Shaping a nanobody against a CoA-binding domain

An arginine sits in a loop of the CoA-binding domain-containing protein from Bacteroidota, offering a positive charge and a long side chain to any binder that approaches. The site around it also includes a second arginine, a pair of glutamates, glycine-containing loops and a helix with hydrophobic side chains. Here a nanobody directed at this site is varied one mutation at a time, and each mutant is compared with the current lead, the best design up to that point. All structures and binding effects are computed, and would need confirming by experiment.

The target sequence is: MKDTTLVMGASENVQRYSNMAIRKLLSHNHKVKAFGIRGGEVEGVTIEKLPVHCDIIDTVTLYLNPTNQKPYYDYILGLKPRRVIFNPGTENSELQNLLKENNISFEEACTLVLLSTNQY

The starting nanobody sequence is: EVQLVESGGGVVQPGGSLRLSCAASGFTLSKVITYWYRQAAGIERELIASITFRGKAYYVDSVKGRFTISRDNSENTMYLQMNSLRAEDTGLYYCAALILEPDDPFDVELREYWGQGTLVTVSS

Folding the sequences together gives this model.
Amino acid sequence: MKDTTLVMGASENVQRYSNMAIRKLLSHNHKVKAFGIRGGEVEGVTIEKLPVHCDIIDTVTLYLNPTNQKPYYDYILGLKPRRVIFNPGTENSELQNLLKENNISFEEACTLVLLSTNQY
Amino acid sequence: EVQLVESGGGVVQPGGSLRLSCAASGFTLSKVITYWYRQAAGIERELIASITFRGKAYYVDSVKGRFTISRDNSENTMYLQMNSLRAEDTGLYYCAALILEPDDPFDVELREYWGQGTLVTVSS
């Protein structure tokens, strides 16, 4: 079964790490869902402007700073992912405490590094 | 000003060991994710190891079990201990850091800084 990754803070800008993450996830045969307030599309993945219902999300990878994560706490918890990845600059102890309370794993890591090292 | 200076490269026989150093200035290593890359002749630069600000290390398969990334926060210096060296480990070794640059209220922008590299030659 292929796992699905939700990229939060996605961008069409090819110079952004969230864009690189979408492309690298696809190249490693992961399914990708994307959320970003500016919308767009990356290699066939629609960037949704609003948090939409997703059936099964294995991994949420964050490219939102802690302030911008706050509106999405309940959304992220409701997805019940296996894990949440806090990319550099997104580390957030408040959300991490909520994840612990809800038995959702998390790690502070660069998604591109995890993919490059086969530890995704 | 952000600077990264690699040292410790040299010529070594197969099976040998080297320890590379990366001295950082202008930022604190323990607050960022840092990396070692290598570049062999005619090949694109490749990531080989990374260490997070909390000290968790990641390795590509080709070096796992042979190389160890570590950090001395009091010296603001990162290391790469390379054991059981092979001819295919020959190349320029760069250290790099990802530093957060505020740019957008909704997503993060990171800039990668690197040094000039140190040469490792594994000769039979």

Residues are numbered sequentially along each chain, not by antibody convention. The loop arginine is target R16, and in the starting model it forms salt bridges with D104, D107 and E109 of the binder's CDR3. The same binder loop lays hydrophobic side chains against target Y17, I37, Y63, P88 and G89. CDR2 meets the target's acidic E91, E107 and E108, and joins CDR1 and the framework in covering the helix at target V113.

The mutant D104W, assessed against the target, shows a predicted loss in affinity. In the starting design, D104 of CDR3 forms salt bridges with target R16 and R38. With tryptophan there, the complex cannot be modelled reliably, so the new contacts are unknown. A bulky neutral ring is probably a poor substitute for a carboxylate beside these arginines. The starting design remains the current lead.

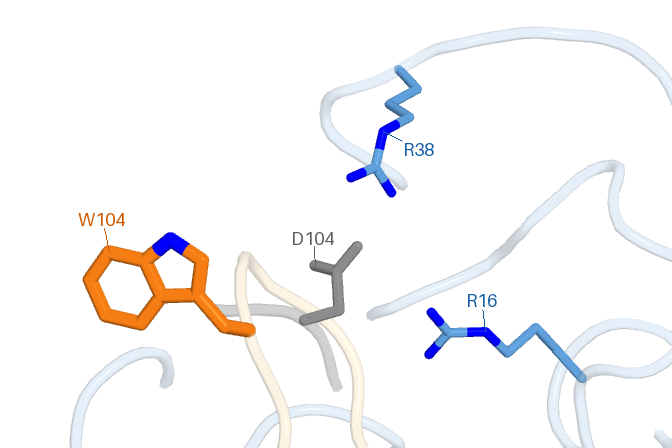
D104W is shown beside target R16 and R38, with the old side chain in gray, the new one in orange and the target's residues in blue. The close-ups each come from a single predicted structure, whose polar contacts are dashed; the discussion ignores those that don't recur across predictions.

Predicted binding with Y58R worsens. The binder's Y58, in CDR2, rests against V113, L114 and T117 of the target helix and against Q119 just beyond it. The arginine mutant has no trustworthy placement on the target. A reasonable inference is that this partly hydrophobic surface suits a broad aromatic ring better than a flexible charged chain, and the tyrosine stays.

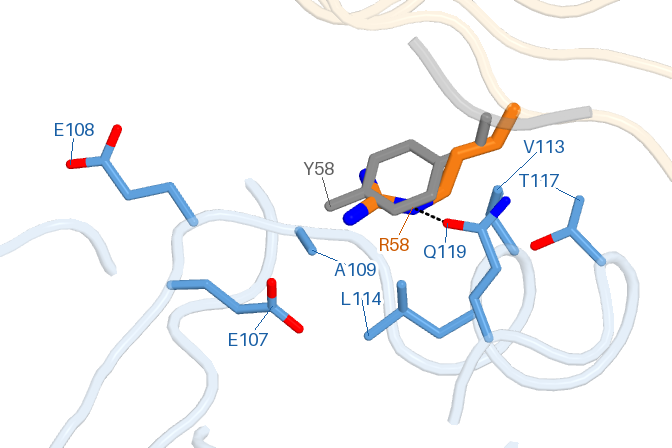
Y58R is shown with target residues including V113, L114, T117 and Q119.

The binder is next altered by V108F, and its modelled grip on the target loosens. V108 of CDR3 makes a backbone-to-backbone hydrogen bond with target Y63 and nestles among Y63, N65, G89 and T90. No dependable binding geometry emerges for the mutant. Where backbones approach this closely, there may be too little room for a phenyl ring. The mutation is set aside.

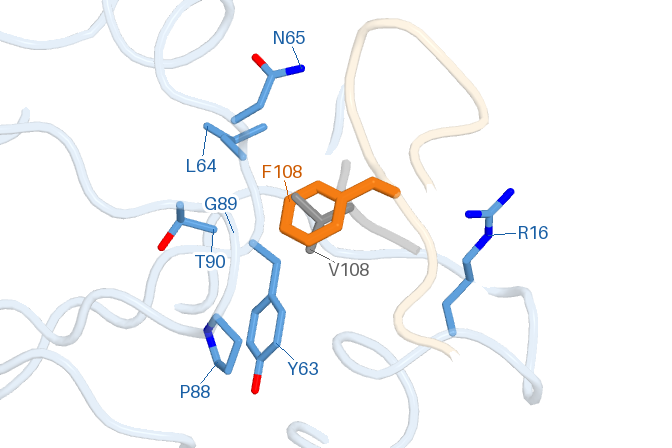
V108F is shown with target residues including Y63, N65, G89 and T90.

For V108G, the computed call is worse, and again the model cannot place the binder with certainty. Glycine could in principle keep the backbone hydrogen bond to target Y63, but it has no side chain to set against N65, G89 and T90, and it makes a loop more flexible. Taken with the phenylalanine result, this suggests a small space that needs filling without crowding. Valine is retained.

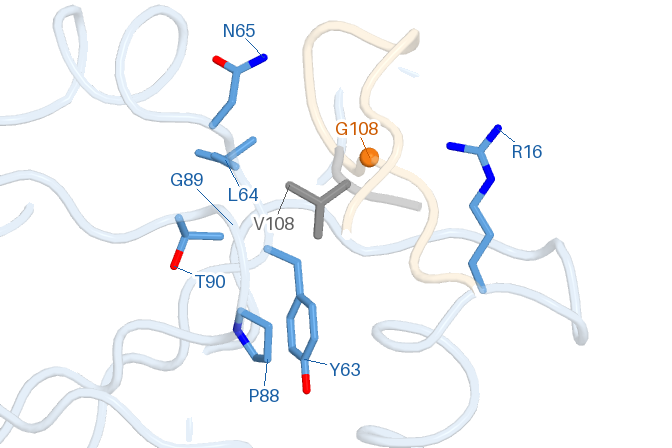
V108G is shown with target Y63, N65, G89, T90 and their neighbours.

With F53K in the binder, the predicted verdict is improved binding. F53 of CDR2 lies against target E91 and E108, presenting a nonpolar ring to acidic side chains. Lysine still lies along E91 and adds a salt bridge to it. The gain plausibly arises because its methylene groups preserve the packing while its amino group answers the negative charge. The F53K mutant becomes the current lead.

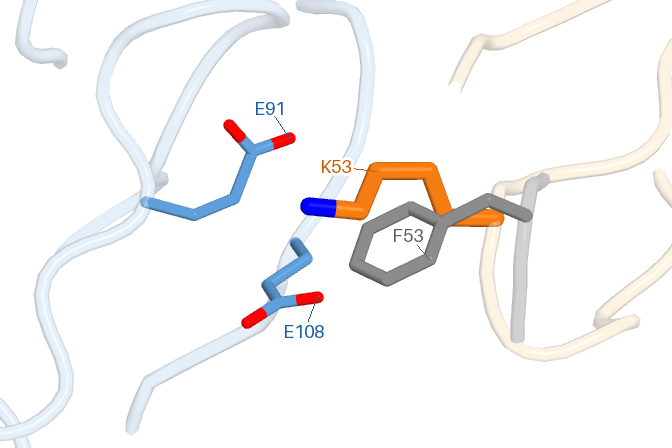
F53K is shown beside target E91 and E108.

If you make L98M in this binder, expected binding to the target goes down. Leucine at this CDR3 position touches the ring of target Y17, and so does methionine, so the contacts do not explain the difference. The branched, less flexible leucine may simply fit at a lower cost in ordering. The current lead keeps L98.

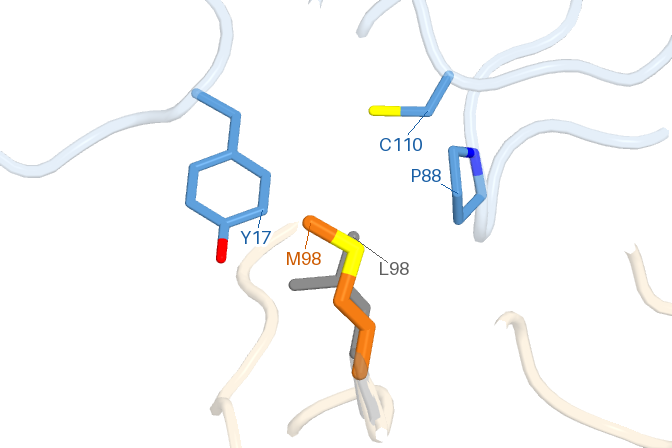
L98M is shown with target Y17, P88 and C110.

The mutant F106I shows essentially no change in predicted affinity. In the current lead, F106 of CDR3 leans on target I37 and R38 and has a backbone hydrogen bond to N68. Isoleucine retains only the contact with I37. This suggests that hydrophobic contact with I37 is the useful part at this stage, and that an aliphatic side chain can supply it. With no gain, the mutation is not carried forward.

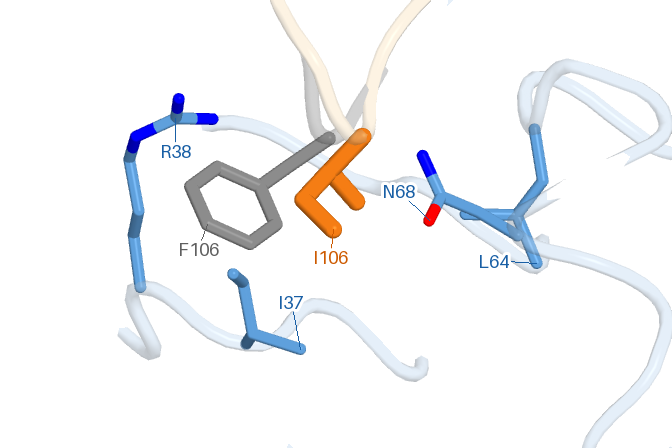
F106I is shown with target I37, R38, L64 and N68.

Binding with Y58T is predicted to worsen greatly. The tyrosine spans target V113, L114, T117 and Q119, whereas the threonine mutant yields no reliable model of the complex. Threonine keeps a hydroxyl group but holds it near the backbone, and probably has neither the reach nor the flat surface to cover the helix. The current lead is unchanged.

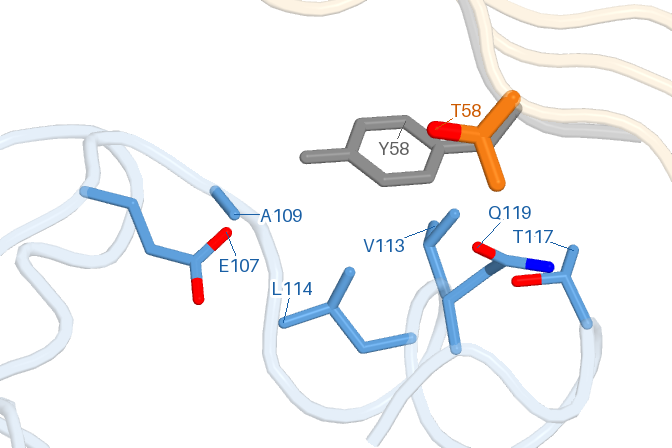
Y58T is shown with target residues including V113, L114, T117 and Q119.

Altering the binder by L110V weakens its computed hold on the target. L110 of CDR3 touches both target Y17 and P88, while valine, shorter by one carbon, reaches only Y17. Both side chains are branched and hydrophobic, so the likely difference is the length needed to meet the proline ring as well. Leucine stays.

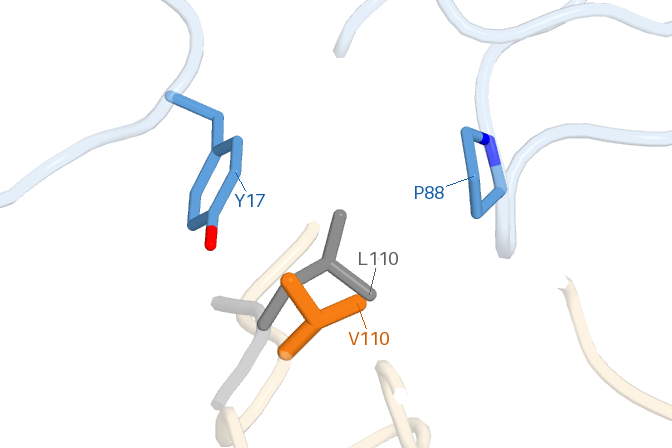
L110V is shown beside target Y17 and P88.

For Y58N, the prediction is far worse. The mutant cannot be positioned with confidence, so what replaces the tyrosine's contacts with target V113, L114, T117 and Q119 is unknown. Arginine, threonine and asparagine can all form hydrogen bonds, yet none stands in for tyrosine. The simplest reading is that the large ring matters most, although no other aromatic residue is tested here. Y58 is kept.

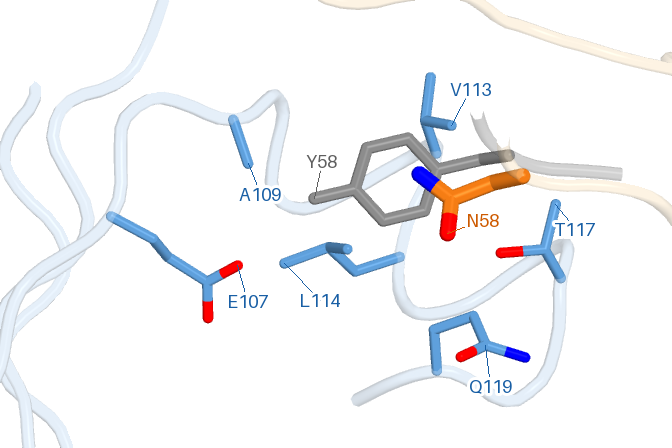
Y58N is shown with target V113, L114, T117, Q119 and nearby residues.

With E109N in the binder, the computed verdict is greatly improved binding. E109 of CDR3 lies against target R16 and forms a salt bridge with it. Asparagine keeps the packing but gives up the charge pair, and the bridge from binder D104 to R16 disappears too. Meanwhile binder F106 gains contacts with target G9, F35 and L64.

A salt bridge, then, does not prove that a residue is the best choice. One interpretation is that removing a charge from this very acidic loop eases repulsion within it and lets F106 settle more fully against the target. The mutation is carried forward, making F53K+E109N the current lead.

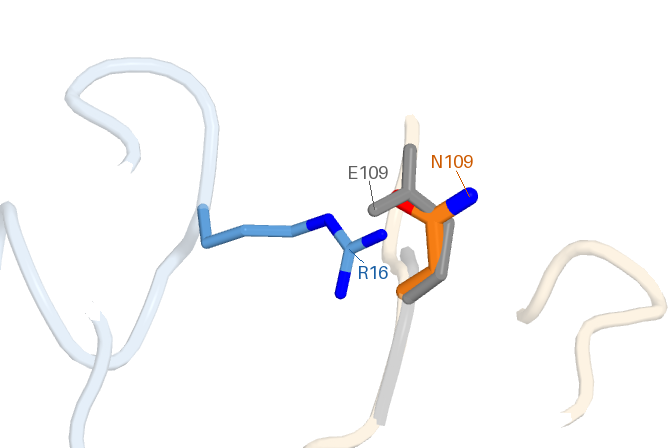
E109N is shown beside target R16.

If you make S50N, predicted binding goes down. S50 of CDR2 sits against target V113, and asparagine does the same, while elsewhere binder D107 stops packing against target R16. These contacts give no clear cause. A larger polar amide may be awkward to bury beside a hydrophobic valine. The serine is retained.

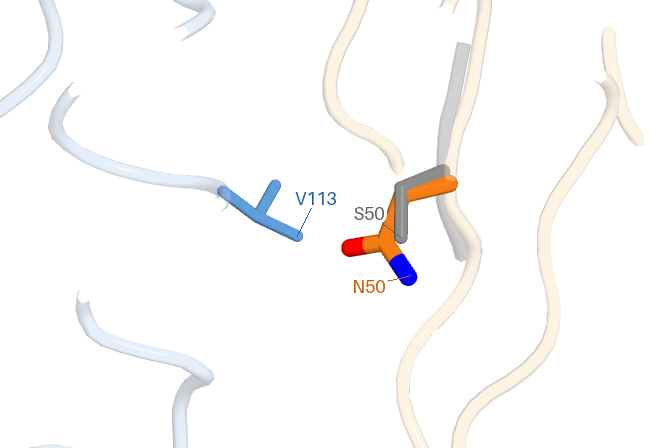
S50N is shown beside target V113.

The mutant F106W has about the same computed affinity as the current lead. F106 now lies among target G9, F35, I37, L64 and N68. Tryptophan loses G9, keeps the rest, and adds contact with Y72 and a backbone hydrogen bond to N68. Elsewhere, binder L100 loses its packing against target G89, as does binder D107 against target R16. The gains and losses may cancel, and phenylalanine stays.

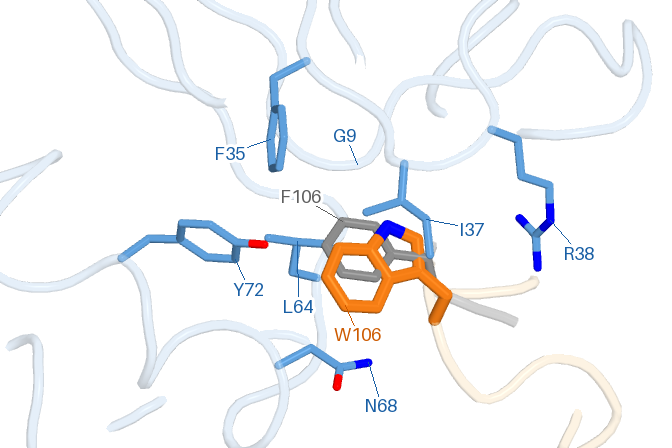
F106W is shown with target residues including F35, I37, L64, N68 and Y72.

Modelled binding with S50F worsens sharply. Where serine touches only target V113, phenylalanine reaches V113, L114 and T117, but binder Y58 loses its own contacts with V113 and T117. Farther away, binder L98 gains contact with target C110, and binder D107 trades packing against R16 for a salt bridge with R38. The new ring appears to compete with Y58 for the same face of the helix. Together with S50N, this argues for a small residue here, and the current lead stands.

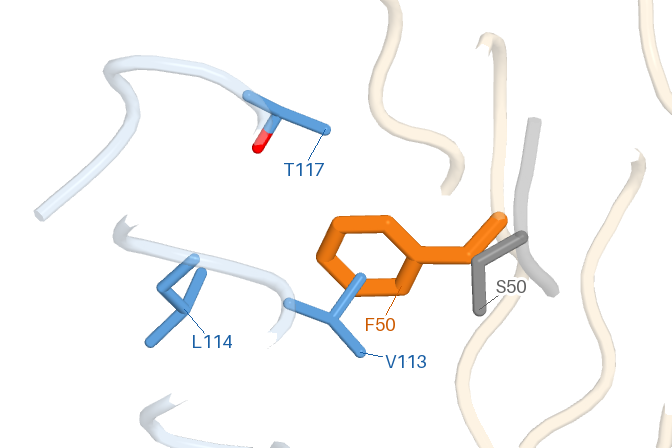
S50F is shown with target V113, L114 and T117.

When the binder is altered by L100A, its predicted grip slackens. L100 of CDR3 covers target G89, which alanine only grazes. Binder F106 also loses contact with target G9 and F35, and binder D107 no longer packs against R16. Because glycine has no side chain to offer, the binder must supply the reach, and leucine may also help hold the rest of CDR3 in place. L100 is kept.

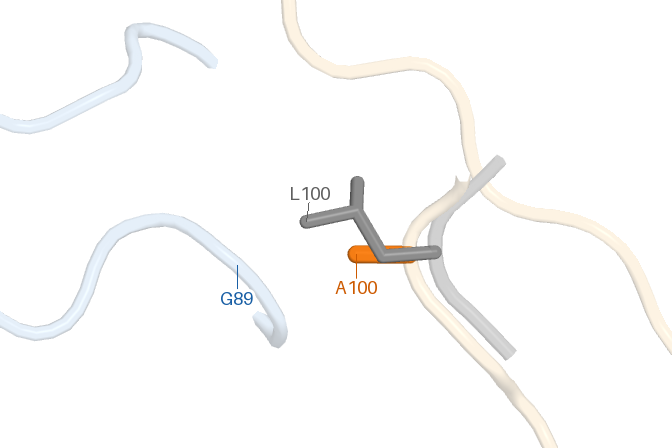
L100A is shown beside target G89.

For K53R, the computed call is no real difference. The lysine forms a salt bridge with target E91, whereas arginine lies along E91 and pairs its charge with E108. Binder D107 again loses its packing against target R16. Either basic side chain seems able to find a partner in this acidic patch, which points to charge as the feature that counts. The current lead keeps lysine.

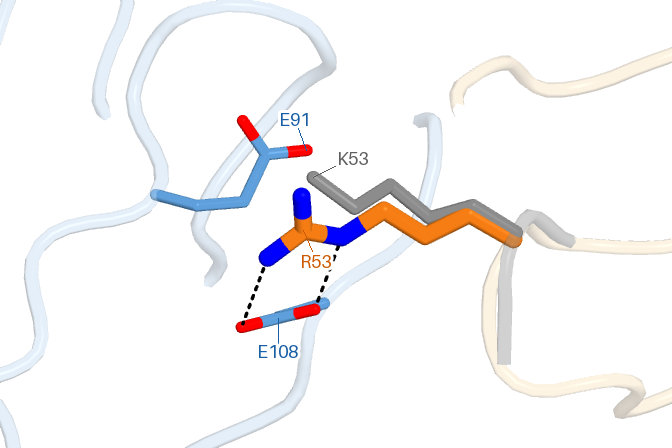
K53R is shown beside target E91 and E108.

With V108W in the binder, the predicted verdict is much weaker binding. Valine's backbone hydrogen bond to target Y63 is lost along with its contacts to Y63, G89 and T90, leaving tryptophan against N65 alone. Binder F106 also comes away from target G9, F35 and L64. The indole is probably too large for the space and pushes the loop outward, in keeping with the result for phenylalanine. Valine stays.

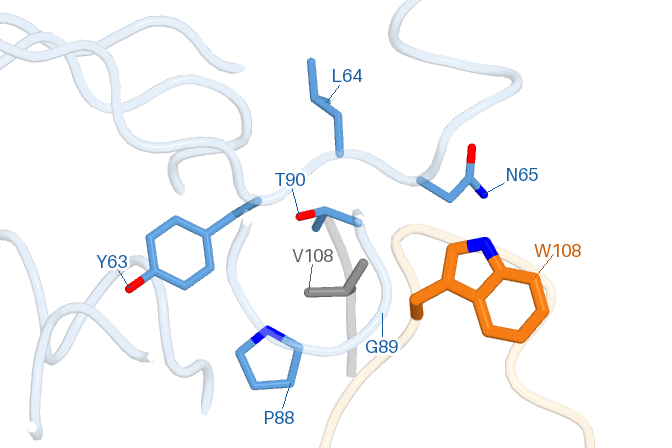
V108W is shown with target residues including Y63, N65, G89 and T90.

If you make P105D in this binder, computed binding goes up. P105 of CDR3 simply rests against target R16, whereas aspartate forms salt bridges with both R16 and R38. Binder V108 also gains a backbone hydrogen bond to R16. Binder D107 loses its packing against R16, but that change accompanies better, worse and unchanged predictions alike, so it explains little. The likely benefit is a carboxylate well placed between the arginines, perhaps helped by release of proline's backbone constraint. The mutation is carried forward.

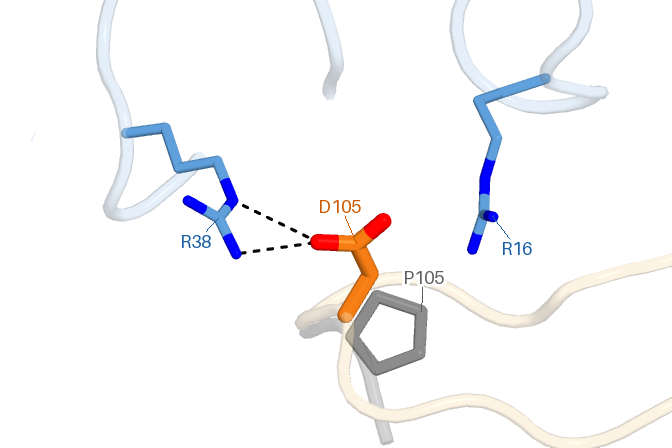
P105D is shown beside target R16 and R38.

The best design overall is F53K+P105D+E109N. It is predicted to bind far better than the starting nanobody, and its interface is modelled with confidence.

Its sequence is: EVQLVESGGGVVQPGGSLRLSCAASGFTLSKVITYWYRQAAGIERELIASITKRGKAYYVDSVKGRFTISRDNSENTMYLQMNSLRAEDTGLYYCAALILEPDDDFDVNLREYWGQGTLVTVSS

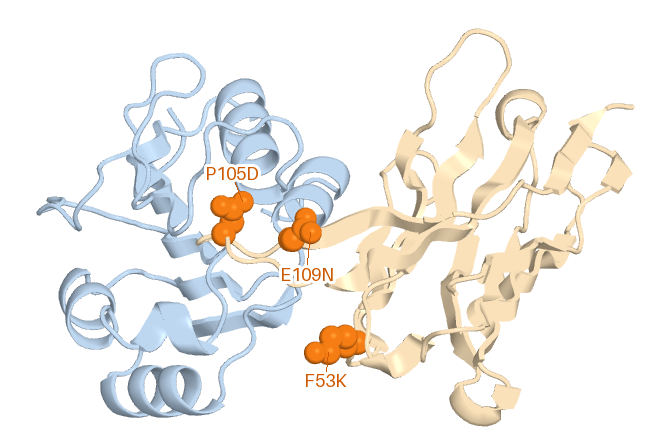
The whole final complex is shown with the target in pale blue, the binder in pale orange and the side chains changed by F53K+P105D+E109N as orange spheres.

Against this target, the predictions favor charges that are both complementary and well placed. Binder position 53 does best with lysine or arginine facing target E91 and E108. Target R16 and R38 call for acidic partners, and in the final model binder D103, D105 and D107 all pair with R16, with D105 also reaching R38. Aspartate is preferred to tryptophan at 104, yet neutral asparagine is much preferred to glutamate at 109, so placement appears to matter more than total negative charge.

The predictions also favor packing residues sized to their sites. The binder needs tyrosine at 58 across the target helix, a small serine beside it at 50, and a compact valine at 108, where its backbone pairs with target Y63. Leucines at 98, 100 and 110 cover target Y17, P88 and G89, while position 106 tolerates phenylalanine, isoleucine or tryptophan in the backgrounds tested. The changes to avoid are removing the ring at 58, enlarging 50, enlarging or removing the side chain at 108, exchanging leucine for methionine at 98, and shortening the leucines at 100 and 110.